# Nanobody designs against the methyltransferase RsmD

The target is the 16S rRNA (guanine(966)-N(2))-methyltransferase RsmD from Mycoplasmatota.

Target sequence: MKNKKEKVVINRLRIISGKYRNHYIDRPSWETTRPTIEKVREAIFSSIHFELENSVVLDLFTGSGAWIIEAVSRGAKYAIGLEKDKEAYKIINNNLNKLKIDNASVVLTDCYDYLLKNNQTFDFIFMDAPFKDYELINKCLELINKKSVLNKNGNVIIETDNRNMIIIPNGMNIVKEKLYSFNKSVLFISKDVE

Starting nanobody, numbered sequentially along the chain: EVQLVESGGGVVQPGGSLRLSCAASGSISSFNSSAWYRQAPGKQRELVALITSEGNTLSADSVKGRFTISRVNAKDTVYLQMNSLRPEDTALYYCYMARYTRYSYKSYWGQGTLVTVSS

All structures and binding effects described here are computed predictions, and none is an experimental measurement.

## CDR3 and the target around Ile168

With the starting nanobody as the baseline, Y105A comes out far behind in the prediction. The binder's Tyr105, in CDR3, hydrogen-bonds to the backbone of target Ile168 and lies against Ile168 and Ile174. Alanine still reaches Ile168 and makes a backbone hydrogen bond to target Asn173, but gives up the original bond and Ile174. The binder's Tyr100 also shifts from target Arg163 and Ile174 to Ile166 and Ile168, and its Arg45 loses a salt bridge to target Glu142. Removing the ring seems to unsettle the wider interface.

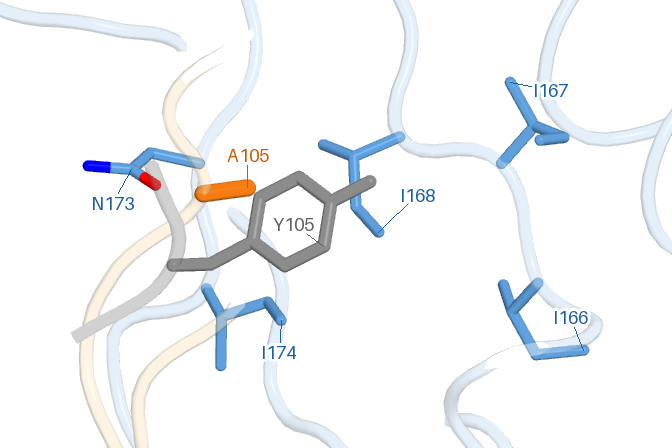
Y105A near target Ile168, Asn173 and Ile174, with the old side chain gray, the new one orange and target residues blue. Dashes in these pictures mark polar contacts in a single prediction; the text goes by what most predictions agree on, which may be fewer bonds.

Y105K also falls far behind the baseline in the prediction, and the nanobody can no longer be placed reliably. Lysine is long enough to reach the target, but a flexible, charged chain is probably a poor substitute for a flat ring against Ile168 and Ile174.

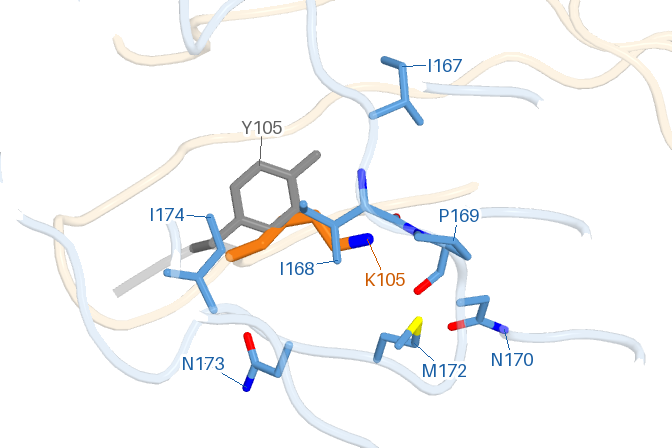
Y105K laid onto the baseline pose, near target Ile168, Asn170 and Ile174.

For S33A+Y96N, the prediction is far behind the baseline, with no dependable binding arrangement. The binder's Ser33, in CDR1, hydrogen-bonds to the backbone of target Asn164, which alanine's side chain cannot do. Its Tyr96, in CDR3, covers target Ile167 and bonds to the Ile168 backbone, and asparagine is shorter and more polar. Either loss could be responsible.

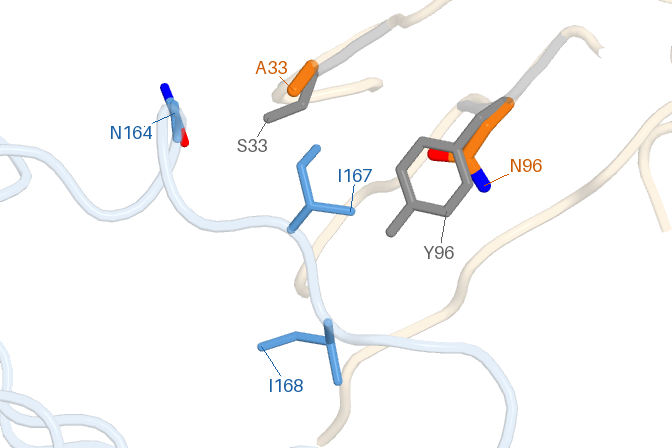
S33A+Y96N laid onto the baseline pose, with target Asn164, Ile167 and Ile168.

L58Q+Y105W comes out far behind as well, and its predicted placement is uncertain. In CDR2, glutamine replaces a leucine that rests against Glu135 on a target helix. Tryptophan keeps an aromatic ring at binder position 105, but it is bulkier and lacks tyrosine's hydroxyl. Shape may matter there, although the paired change prevents a verdict on tryptophan alone.

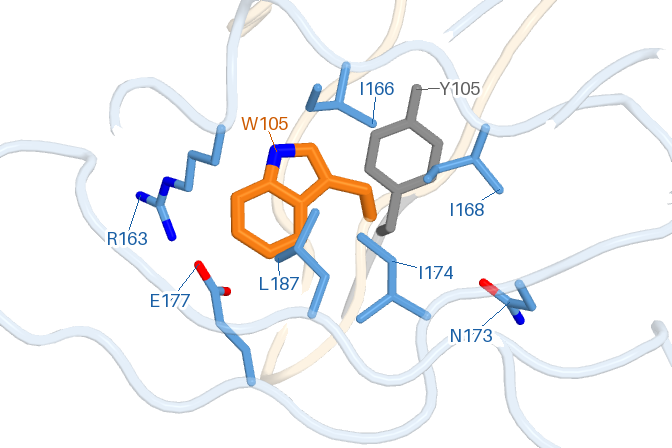
Y105W laid onto the baseline pose, near target Ile166, Ile168 and Ile174.

## The target from Asn164 to Ile168

The prediction puts N32T+L50F far behind the baseline and finds no settled pose. The binder's Asn32, in CDR1, lies against target Asn164, while its Leu50, in CDR2, fits against the nonpolar pair Met165 and Ile167. Phenylalanine keeps that chemistry but may crowd the site, and threonine branches closer to the backbone than asparagine does. Their effects cannot be separated.

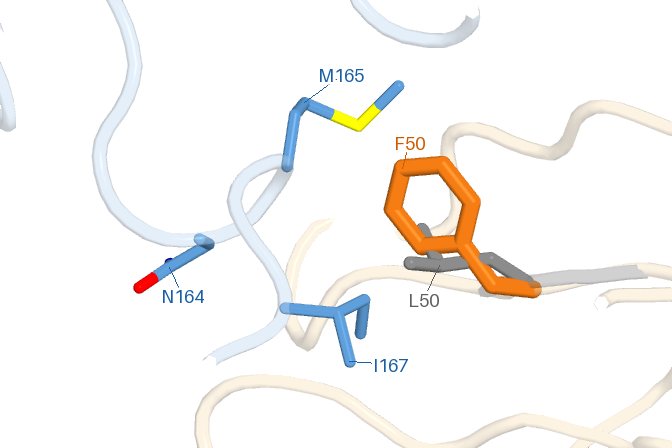
L50F laid onto the baseline pose, with target Asn164, Met165 and Ile167.

Y105D finishes far behind in the prediction, again without a trustworthy pose. Aspartate puts a short, charged group where the binder's tyrosine covered target Ile168 and Ile174. Small, positive and negative replacements have now each failed to match tyrosine, which suggests that its broad ring and its bond to the target backbone are what count.

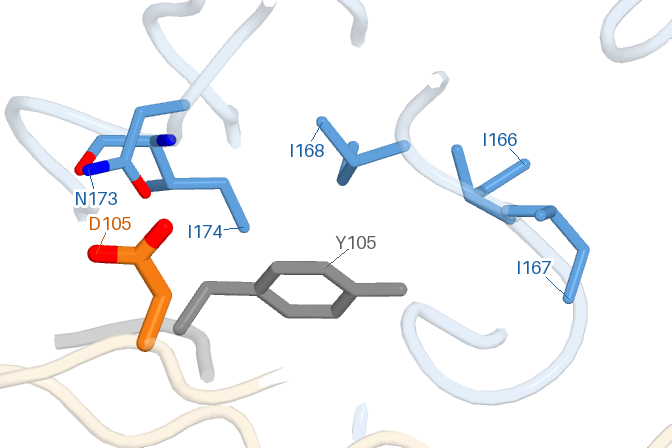
Y105D laid onto the baseline pose, near target Ile167, Ile168 and Ile174.

## CDR2 and the target's polar residues

E54D leaves the design far behind the baseline in the prediction, with its placement unresolved. The binder's Glu54, in CDR2, hydrogen-bonds to target Asn164 and Asn183. Aspartate has the same charge and is only one methylene shorter, so the likely problem is reach: its carboxylate may fall short of those amides.

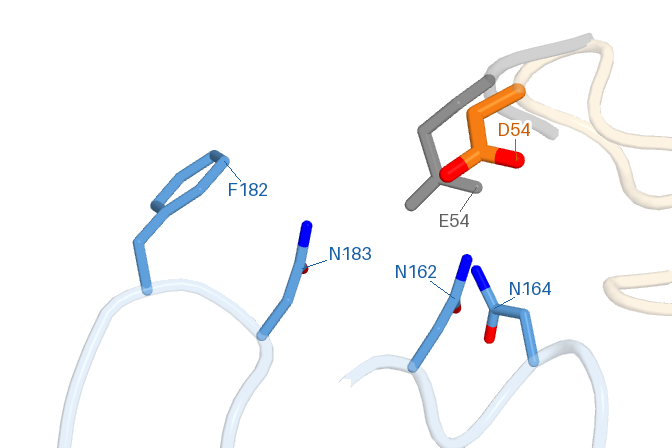
E54D with target Asn162, Asn164, Phe182 and Asn183.

Combining E54G+L58Y gives a prediction far behind the baseline and no clear docking arrangement. Glycine removes the binder side chain that bonds to target Asn164 and Asn183, while tyrosine adds bulk beside target Glu135. Losing the glutamate could be enough, given the aspartate result, so this design says little about tyrosine at position 58.

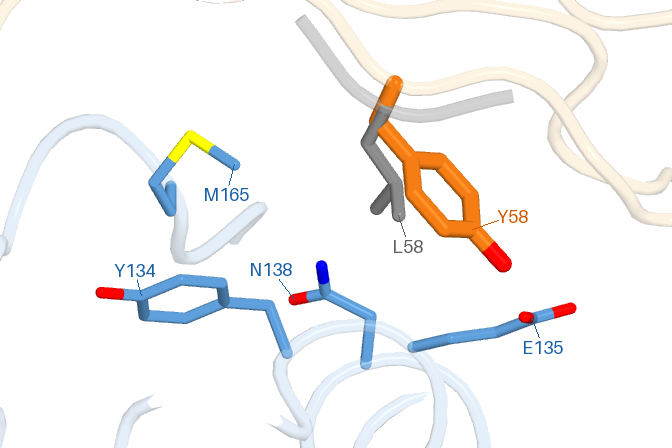
L58Y laid onto the baseline pose, near target Tyr134, Glu135 and Asn138.

## CDR3 beside Ile174

Y103G comes out ahead in the prediction and becomes the baseline. The binder's Tyr103, in CDR3, has no persistent contact with the target, and glycine only grazes target Ile174. Elsewhere, framework Gln44 gains a hydrogen bond to target Lys146, while the salt bridge from binder Arg45 to target Glu142 disappears. These contacts do not clearly explain the gain. Glycine may let the loop settle more comfortably once an unused ring is gone.

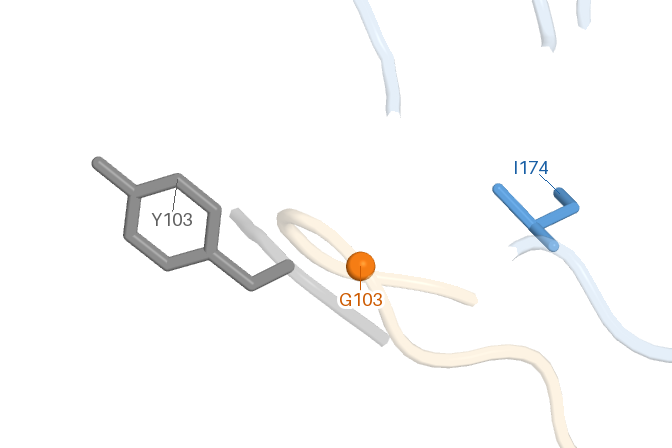
Y103G beside target Ile174.

## CDR2 against Met165

Added to the baseline carrying Gly103, T52I+T57A comes out far behind, and the prediction cannot place it with confidence. The binder's Thr52 sits against target Asn164 and Met165, whereas its Thr57 only brushes Met165. Both changes remove a hydroxyl, and isoleucine adds bulk. Position 52 is the likelier cause because it is more closely engaged, but neither change is tested alone.

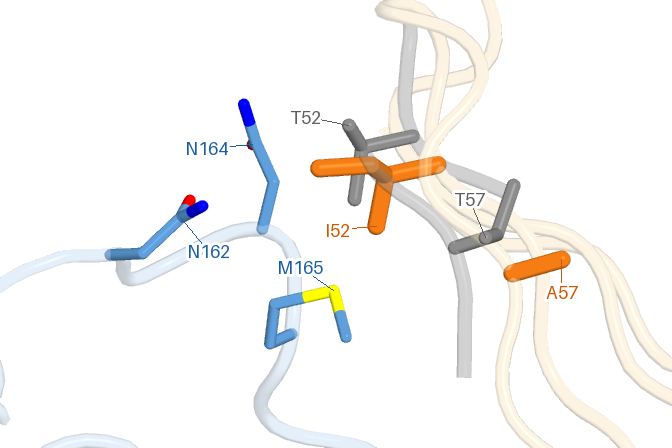
T52I+T57A with target Asn162, Asn164 and Met165.

T57S+L58V trails the baseline by a wide margin in the prediction. Serine keeps the binder's faint contact with target Met165. Leu58 lies against both target Tyr134 and Glu135 in this baseline, but the shorter valine leaves them and just skims Met165. In the framework, Gln44 loses its bond to target Lys146, and Leu47 comes away from target Ile167. Leucine's length may help seat this whole face of the nanobody.

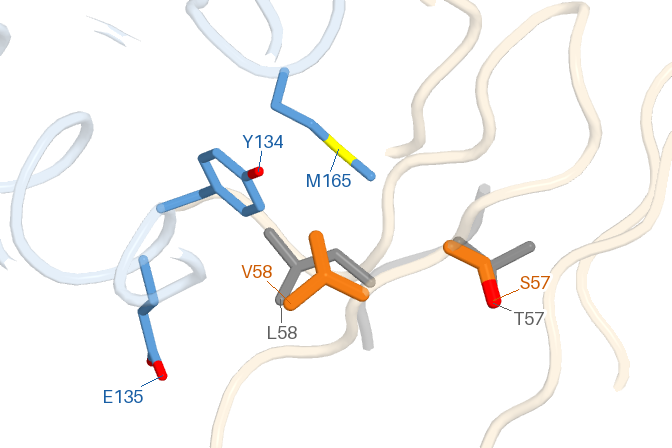
T57S+L58V with target Tyr134, Glu135 and Met165.

## CDR3 over Ile167

With Y96W+R99K, the design comes out ahead in the prediction, and both changes join Gly103 in the baseline. At binder position 96, tryptophan lies against target Ile167 just as tyrosine did, and its larger ring may cover that nonpolar side chain better. Neither arginine nor lysine at binder position 99 holds a lasting target contact. Tryptophan is the more obvious explanation, but the gain belongs to the pair.

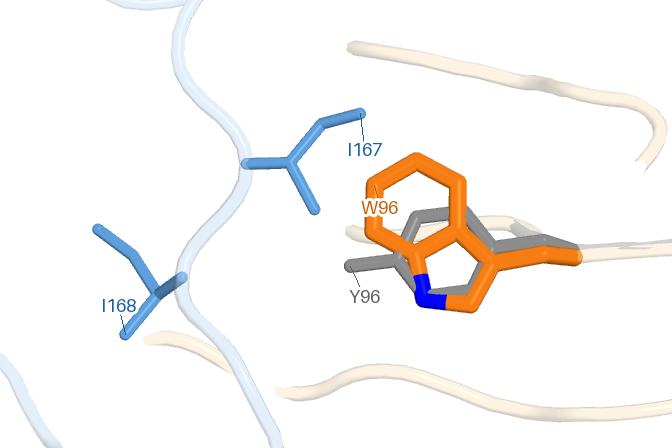
Y96W with target Ile167 and Ile168.

## The surface around Met165 and Glu135

T52E drops far behind this baseline in the prediction and yields no reliable pose. The binder's compact threonine fits against target Asn164 and Met165. Glutamate is longer and brings a charge close to both the methionine and the binder's own Glu54. Together with the design containing Ile52, this suggests a site with little room to spare.

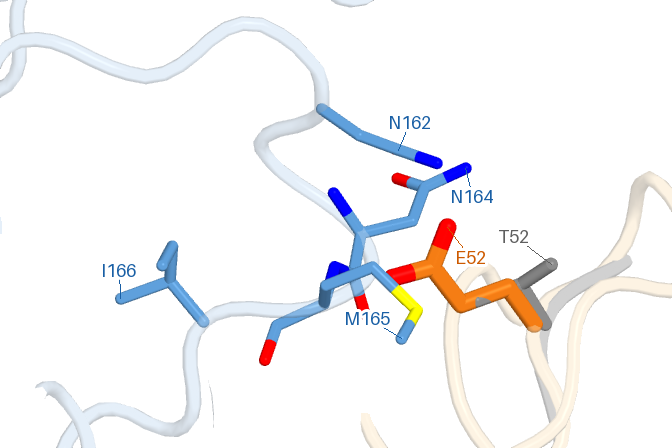
T52E laid onto the baseline pose, near target Asn162, Asn164 and Met165.

The prediction for L50F+Y105S is far behind the baseline, with no well-defined complex. Phenylalanine again enlarges the binder side chain facing target Met165 and Ile167. Serine retains a hydroxyl at position 105, but lacks tyrosine's reach and its ring against target Ile168 and Ile174. That alone could account for the result, so the cost of phenylalanine remains uncertain.

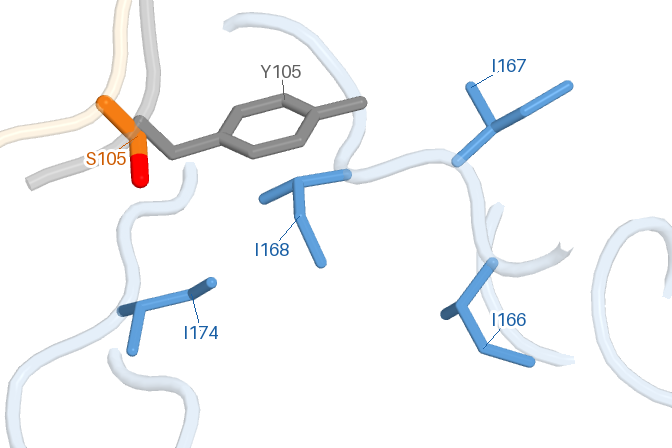
Y105S laid onto the baseline pose, near target Ile167, Ile168 and Ile174.

S33T+L58D lands far behind in the prediction, its binding geometry undetermined. Threonine keeps the hydroxyl of binder Ser33 but adds a methyl group near the backbone of target Asn164. Aspartate replaces the leucine against target Tyr134 and Glu135, where the binder's Asp61 already brings a like charge close to the glutamate. Repulsion is plausible, though crowding at position 33 may also contribute.

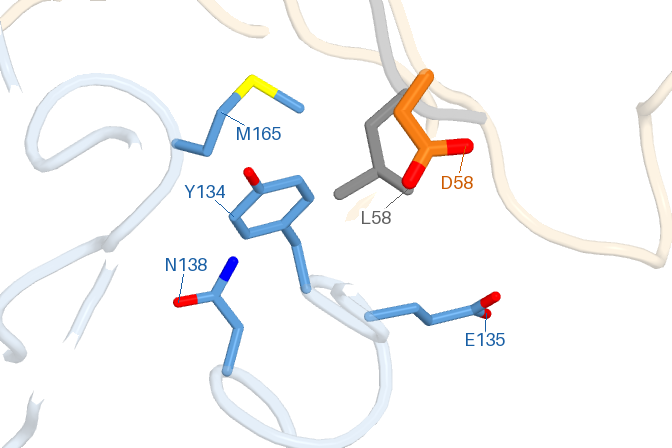
L58D laid onto the baseline pose, with target Tyr134, Glu135 and Asn138.

L50Y+T52D comes out far behind the baseline, and no predicted pose is convincing. Tyrosine puts a larger ring with a polar tip where the binder's leucine meets target Met165 and Ile167. Aspartate puts a charge where its threonine meets target Asn164 and Met165. Either could disturb the close fit around the methionine.

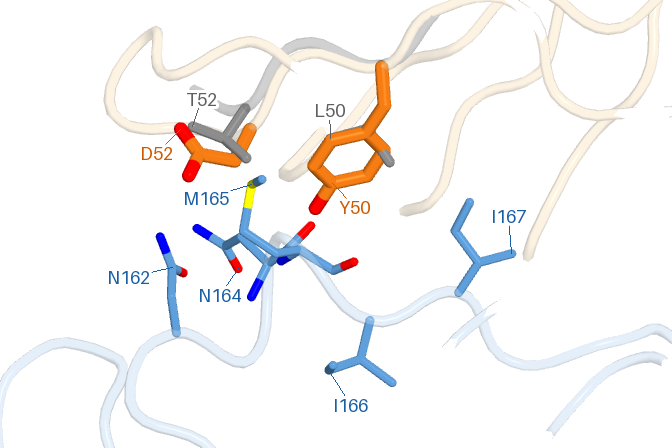
L50Y+T52D laid onto the baseline pose, with target Asn164, Met165 and Ile167.

## What the target wants from a binder

The best design carries Y96W+R99K+Y103G. It comes out far ahead of the starting nanobody in the prediction, and its interface is modelled with confidence.

Its sequence is: EVQLVESGGGVVQPGGSLRLSCAASGSISSFNSSAWYRQAPGKQRELVALITSEGNTLSADSVKGRFTISRVNAKDTVYLQMNSLRPEDTALYYCWMAKYTRGSYKSYWGQGTLVTVSS

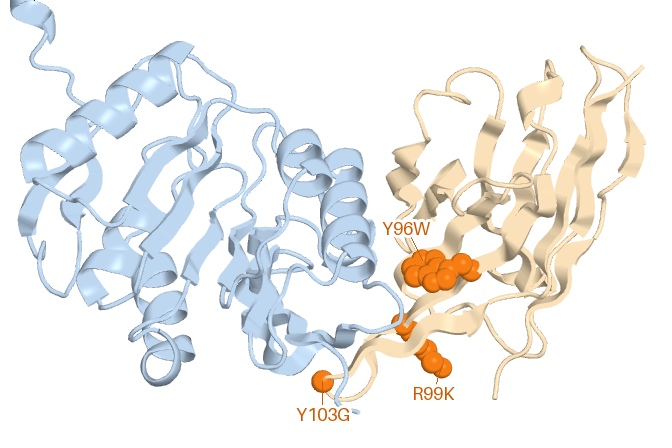
The final complex, with the target pale blue, the binder pale orange and side chains that differ from the start as orange spheres.

The predictions favor a binder that covers the target's nonpolar Met165, Ile167, Ile168 and Ile174. The clearest preference is for tyrosine at binder position 105, lying against Ile168 and Ile174 and bonding to the Ile168 backbone. The binder's Tyr100 adds cover over target Arg163 and Ile174, while a large aromatic at 96 joins Leu47 and Leu50 around target Ile167. At 103, where the ring makes no steady contact, glycine is preferred.

On the polar side, the predictions favor full-length glutamate at binder position 54, which bonds to target Asn162, Asn164 and Asn183 in the final model. They also favor compact, neutral Thr52 against target Asn164 and Met165. The binder's Asn32 and Ser33 beside target Asn164, and its Leu58 against target Tyr134 and Glu135, appear worth keeping, although they are only changed in pairs.

The changes to avoid, by these predictions, are a small or charged residue at 105, a shorter acid at 54 and a longer, charged side chain at 52. With less certainty, they also disfavor an aromatic ring at 50 and a shorter or acidic residue at 58.